# Interface changes in a nanobody designed against S23 ribosomal protein

The target is bacterial S23 ribosomal protein.

Target sequence: MANFKELLVWQKSIDFVTEIYRITGSFPKDEMYGLVSQIRRASVSIPSNIAEGNSRRSKLDYLQFLKIARGSCAEVETQLIISKNLNYLNEENYKKLNEHIIEISKMLNGLINSLQ

Starting nanobody, numbered sequentially rather than by an antibody scheme: EVQLVESGGGVVQPGGSLRLSCAASGFTVSSAYMYWYRQAAGIERELIASIMRLGGTNYVKSVKGRFTISRDNSENTMYLQMNSLRAEDTGLYYCAKLNPVSSDEGYYLIRDYVYWGQGTLVTVSS

This is the structural model for those sequences.
């Protein structure tokens, strides 16, 4: 089986995490243990679960971890909406991040479907 | 038209260093996912280093700590600095650039969705 580092969805999700950390660095300091902590955790969960699932010997285990990663995409999408509504995230950055998370979610759906 | 031209390959002794270059045209290296692959005789191409759109880098275990991928936006060129070369590093080195892909197609292997250069040969021998 191919190394998870050769999976496009893993590479895009790593890049997305990097972008989340950069963008949330400008959020209010009061949010460091609130929304910032939450969105960073959810974003890191995406590539982490892809890698862990890919490393498992079982297709059922792989699917389970991929579904967790997909769930984290929905969590991040929600948190981006919250960030936009609170004016922590301007419209341009919101659109870019939202497009990226939707792309990752679609890639995960395709991968999950190919294994079922 | 996307074109990738590798250079900098050659013959080097074990422990030596080389820097490979991948001159790019038809796109901007600073906004692309780019890769170095290598191919030893009789083996499929293997991914050895990645540089992601936002600048993050990744390496396979066999080269981590010895090889460094980088890019120079002013020269539109990607590099692979190879230090502490070993006999097992001998092979044909390819640079690669990710194709634009639909969300439905990018979930398997990068190597199936890239533009390839022609390769540059690195020989590590005493």
């Amino acid at each position: 089986m191919a190394n998870f580092k050769e999976l496009l969805v893993w590479q895009k999700s790593i890049d997305f995490v990097t972008e989340i950390y950069r963008i949330t660095g400008s959020f209010p300091k009061d949010e460091m243990y609130g929304l910032v902590s939450q969105i960073r955790r959810a974003s890191v969960s995406i590539p982490s679960n892809i890698a862990e699932g890919n490393s498992r010997r079982s297709k059922l285990d792989y699917l389970q971890f991929l579904k967790i990663a997909r769930g984290s995409c929905a969590e991040v999408e929600t948190q981006l909406i919250i960030s936009k509504n609170l004016n922590y995230l301007n419209e341009e950055n919101y659109k870019k991040l939202n497009e990226h998370i939707i792309e990752i979610s679609k890639m995960l759906n395709g991968l999950i479907n190919s294994l079922q | 038209e996307v074109q990738l031209v590798e250079s900098g390959g050659g013959v080097v002794q074990p422990g030596g260093s080389l820097r490979l270059s991948c001159a790019a045209s038809g796109f901007t290296v600073s906004s692309a996912y780019m890769y170095w692959y290598r191919q030893a005789a009789g083996i499929e191409r293997e991914l050895i280093a990645s540089i992601m759109r936002l600048g993050g880098t990744n390496y396979v275990k066999s080269v981590k700590g010895r090889f460094t991928i980088s890019r120079d936006n002013s020269e539109n060129t990607m590099y692979l600095q190879m230090n502490s070369l070993r006999a097992e590093d001998t092979g044909l080195y390819y640079c690669a650039k990710l194709n634009p892909v639909s969300s439905d197609e990018g979930y398997y292997l990068i190597r199936d969705y890239v533009y390839w250069g022609q390769g540059t040969l690195v020989t590590v021998s005493s």

Nothing here rests on measurement; every structure and outcome is a computed prediction.

## The CDR loops and target Gln11 and Asp15

Introducing S50Y+M52H+L54K+Y108N gives a decline in predicted binding relative to the starting design. There, binder Ser50 hydrogen-bonds to target Gln11, Met52 and Leu54 cover the target helix between Gln11 and Glu19, and Tyr108 rests on target Leu111. The candidate cannot be placed reliably, so its contacts offer no explanation. The starting design remains the incumbent.

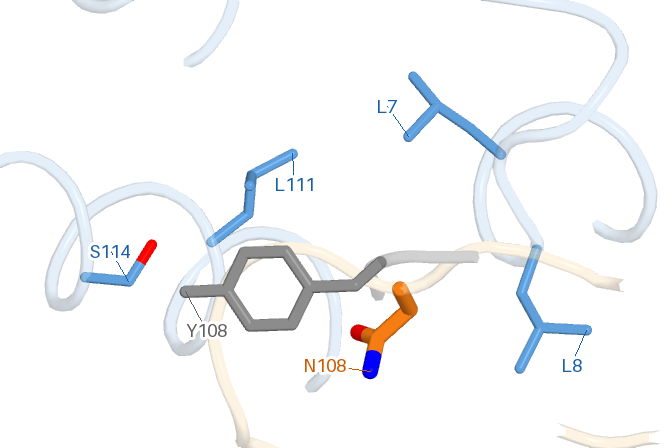
Y108N near target Leu7, Leu8, Leu111 and Ser114, with the old side chain gray, the new one orange and target residues blue. The close-ups each come from a single predicted structure, whose polar contacts are dashed; only those that persist from model to model count as bonds in the text.

The Y33R candidate is predicted to bind the target far worse. Binder Tyr33 lies against target Lys12 and Asp15 and hydrogen-bonds to the latter. Arginine could in principle pair with Asp15, but it gives up the ring and may be repelled by Lys12. This is only an inference, since the modelled complex is uncertain.

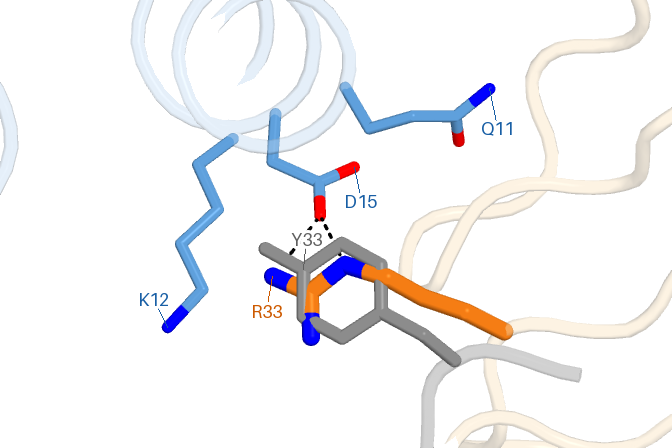
Y33R beside target Gln11, Lys12 and Asp15.

The nanobody with M52Q+R53Y is a weaker predicted binder than the incumbent. In CDR2, Gln52 adds hydrogen bonds to target Gln11 but loses methionine's contact with Ile14. Tyr53 only grazes target Asp15, where arginine forms a salt bridge. The new hydrogen bonds apparently do not repay those losses.

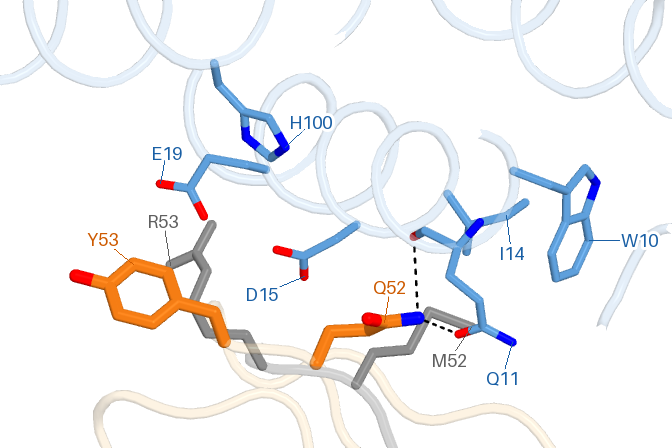
M52Q+R53Y with target Trp10, Gln11, Ile14, Asp15, Glu19 and His100.

What Y33D+R53S+L109S+Y113N produces is weaker predicted binding. Binder Asp33 forms a salt bridge with target Lys12 but also sits near the like charge of Asp15. Ser53 loses the bridge to target Asp15, Ser109 leaves target Ala2, and binder position 113 has no lasting contact in either form. With opposite target charges side by side, position 33 may be a poor place for a charge of either sign.

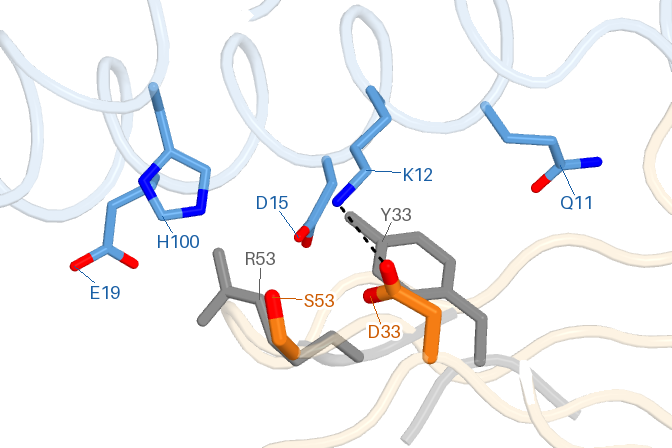
Y33D+R53S with target Gln11, Lys12, Asp15, Glu19 and His100.

## CDR3 and the two ends of the target chain

In silico, the affinity of the S103P candidate improves over the incumbent. Binder Ser103 only brushes target Lys106 and Met107, whereas proline sits against target Glu103 and Met107. Further along CDR3, Tyr107 and Ile110 gain contact with target Leu7, and Tyr108 trades target Leu111 for Leu8. A small nonpolar residue may seat the loop better on this helix. S103P is carried forward.

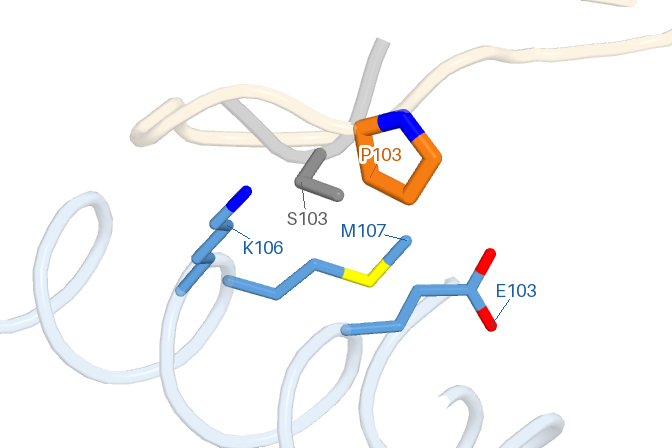
S103P facing target Glu103, Lys106 and Met107.

If N58I+E105K+L109R+I110F is introduced, the prediction is looser binding. Binder Ile58 adds contact with target Lys5, and Arg109 forms a salt bridge with target Glu6. However, Phe110 lacks the backbone-to-backbone hydrogen bond that isoleucine makes with that glutamate, and binder Tyr107 and Tyr108 lose packing. Lys105 also gives up glutamate's contacts with target Lys106 and Asn109. Extra bulk at 110 and charge repulsion at 105 are both plausible causes.

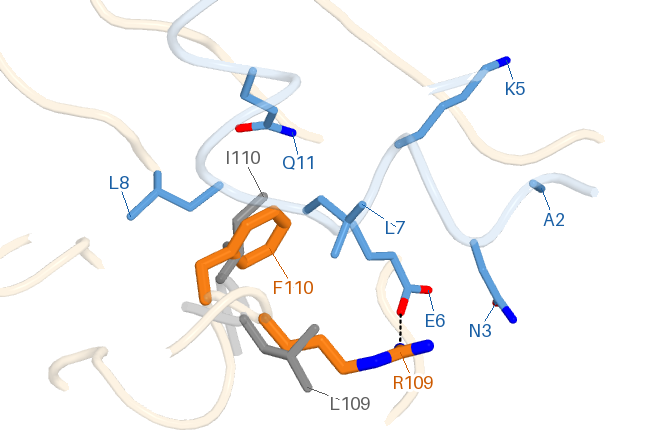
L109R+I110F along the target segment from Ala2 to Gln11.

## CDR1, CDR2 and the helix bearing Gln11

Introducing M52L+G56A+N58I+D104S gives a large improvement in predicted binding. Binder Leu52 keeps methionine's contacts with target Gln11 and Ile14 and also reaches Asp15. Ile58 meets target Lys5 and Trp10, where asparagine meets only Trp10. Ala56 skims target Ile14, position 104 stays marginal, and binder Tyr35 gains packing and a hydrogen bond with target Gln11. Better nonpolar coverage of the helix is a likely explanation, although no change is isolated. All four enter the incumbent.

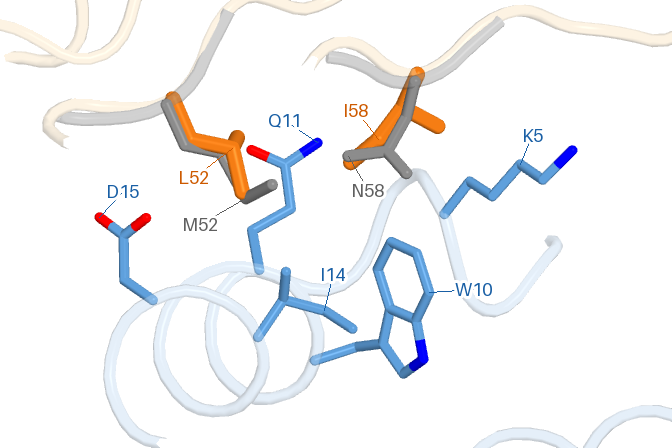
M52L+N58I with target Lys5, Trp10, Gln11, Ile14 and Asp15.

The L52Q+L54Y candidate is predicted to bind far worse. Binder Gln52 again hydrogen-bonds to target Gln11 while losing Ile14, and Tyr54 keeps target Asp15 and Glu19 but not Thr18. Binder Tyr33 and Tyr35 both lose their hold on Gln11. Both candidates with glutamine at 52 fall behind, which suggests that nonpolar packing matters more there than a hydrogen bond.

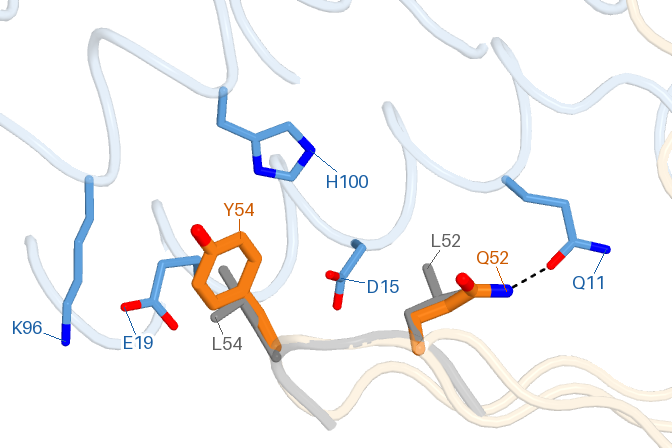
L52Q+L54Y near target Gln11, Asp15, Glu19, Lys96 and His100, with the old binder laid onto the new pose.

The nanobody with Y33Q+S50H+L52R+L54T is a far weaker predicted binder than the incumbent. Binder Arg52 looks well connected, with hydrogen bonds to target Gln11, contact with Ile14 and a salt bridge to Asp15, and His50 preserves serine's hydrogen bond to Gln11. Yet Gln33 hardly reaches the target, Thr54 has no lasting contact, and binder Arg53 loses its backbone hydrogen bond to Asp15. The losses around position 52 seem to outweigh its gains.

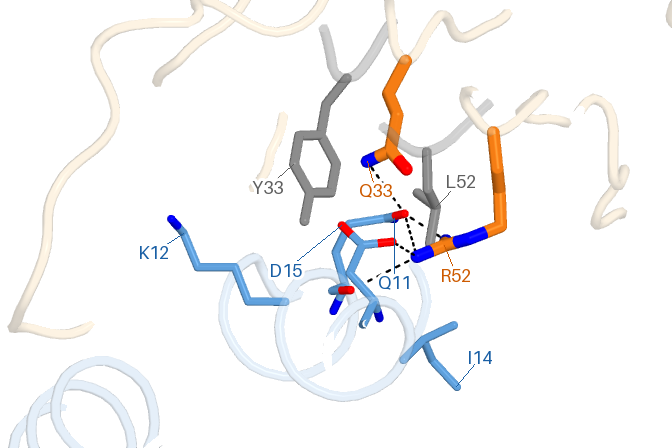
Y33Q+L52R with target Gln11, Lys12, Ile14 and Asp15.

What Y33H produces is weaker modelled binding. The smaller ring still touches target Asp15 but loses tyrosine's hydrogen bond to it, along with the packing against Gln11 and Lys12. The backbone bond from binder Arg53 to Asp15 also disappears. This single change suggests that an aromatic ring is not enough, and that tyrosine's reach and hydroxyl matter.

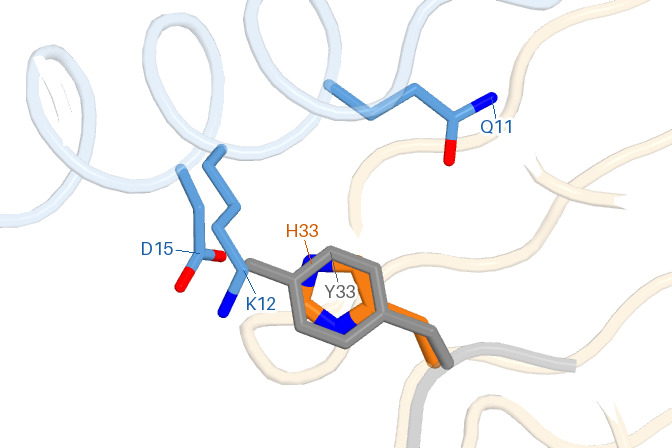
Y33H beside target Gln11, Lys12 and Asp15.

## The segment around target Glu6 and Leu8

In silico, the affinity of the L52M+Y108I+L109R+I110V candidate declines sharply relative to the incumbent. Binder Ile108 and Val110 keep the backbone hydrogen bonds to target Leu8 and Glu6, respectively, but their side chains cover less. Ile108 loses tyrosine's packing against target Leu8 and Met107, and Val110 no longer reaches target Leu7. Met52 retains only target Gln11, and Arg109 only target Glu6. Backbone pairing appears insufficient when the surrounding packing thins.

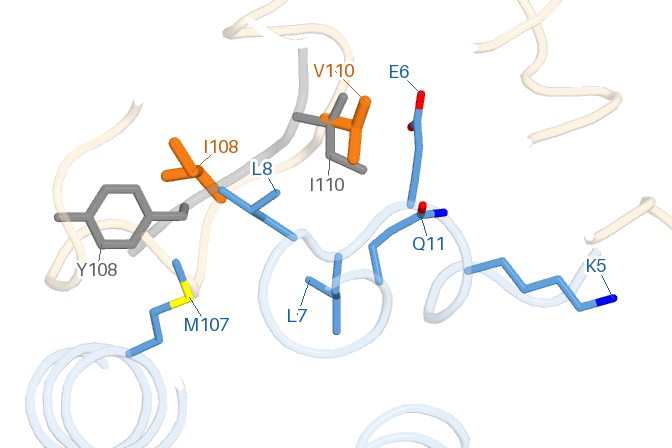
Y108I+I110V with target Lys5 to Leu8, Gln11 and Met107.

If Y35Q+R53H+P103W+I110L is introduced, looser binding is expected. Binder Trp103 adds contacts with target Leu8 and Met107, but Gln35 loses tyrosine's packing and hydrogen bond with target Gln11, and His53 lacks the backbone bond to target Asp15. Leu110, like valine, misses target Leu7, hinting that isoleucine's particular shape suits this site.

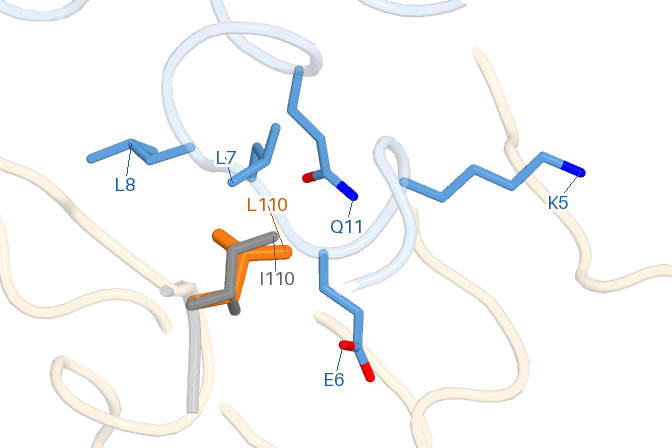
I110L with target Lys5, Glu6, Leu7, Leu8 and Gln11.

## The target's C-terminal helix and the patch at Trp10

Introducing P103A+G106H gives an improvement in predicted binding. Binder Ala103 keeps proline's contact with target Glu103, so the proline ring appears dispensable. His106, much like glycine, only brushes target Met107, Gly110 and Leu111, and adds a light touch on Lys106. The clearer gains are next door: binder Glu105 hydrogen-bonds to target Asn109, and Tyr107 reaches target Ser114. The benefit may therefore come from how the loop settles. Both changes are carried forward.

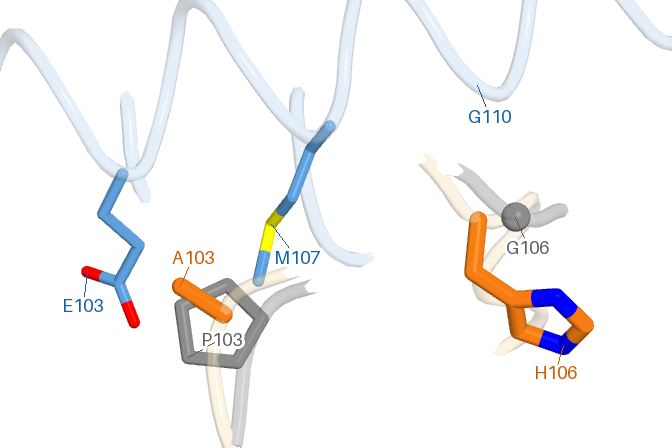
P103A+G106H facing target Glu103, Met107 and Gly110.

The E105R+H106G candidate is predicted to bind worse. Binder Arg105 loses glutamate's contacts with target Lys106 and Asn109, Gly106 makes no lasting contact, and Tyr107 leaves target Leu7 and Ser114. Lysine at 105 disengages in the same way, consistent with repulsion by target Lys106, though the return to glycine may share responsibility.

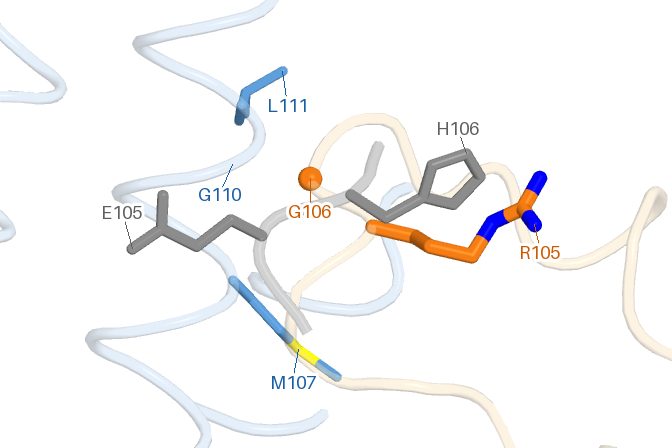
E105R+H106G near target Met107, Gly110 and Leu111, with the old binder laid onto the new pose.

The nanobody with L52M+I58N+S104D+H106G is a far weaker predicted binder than the incumbent. Each change restores a starting residue. Binder Met52 trades target Asp15 for Trp10, Asn58 loses target Lys5, and Asp104 and Gly106 remain peripheral. Binder Arg53 swaps its backbone bond to Asp15 for a salt bridge, and Tyr107 loses target Ser114. The result supports the replaced residues as a group without ranking them.

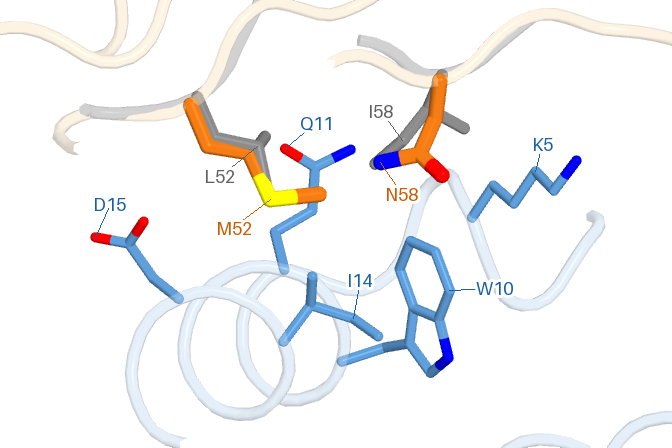
L52M+I58N with target Lys5, Trp10, Gln11, Ile14 and Asp15.

## The whole interface

The best design is the P103A+G106H candidate, which differs from the start by M52L+G56A+N58I+S103A+D104S+G106H. Its predicted binding is far better than that of the starting design, and its interface is modelled with confidence.

Final sequence: EVQLVESGGGVVQPGGSLRLSCAASGFTVSSAYMYWYRQAAGIERELIASILRLGATIYVKSVKGRFTISRDNSENTMYLQMNSLRAEDTGLYYCAKLNPVSASEHYYLIRDYVYWGQGTLVTVSS

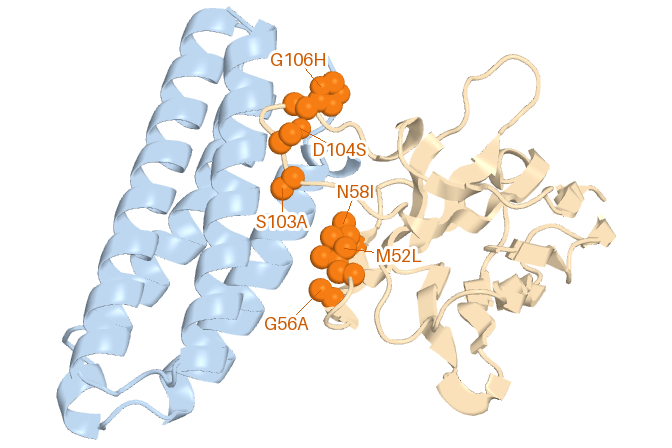
The final complex, with the target pale blue, the binder pale orange and side chains that differ from the start as orange spheres.

The predictions favor a binder that covers the target helix around Gln11 and Asp15 with uncharged side chains. Binder Tyr33 and Tyr35 combine packing with hydrogen bonds, and Ser50 adds a further bond. Leu52, Leu54 and Ile58 supply aliphatic surface, while the backbone at 53 and 54 holds target Asp15.

In CDR3, they favor Tyr108 and Ile110, which pair with the backbone of target Leu8 and Glu6 and fill the space around them. Against the target's C-terminal helix, they favor a small nonpolar residue at binder position 103 and glutamate at 105, with His106 supported only in combination with other changes.

The predictions disfavor charged or shorter residues at 33, polar residues at 52, positive charge at 105, and smaller or differently shaped side chains at 108 and 110, although most of this evidence comes from combined changes. An added salt bridge or hydrogen bond brings no predicted benefit in these candidates when packing or backbone bonds are lost alongside it.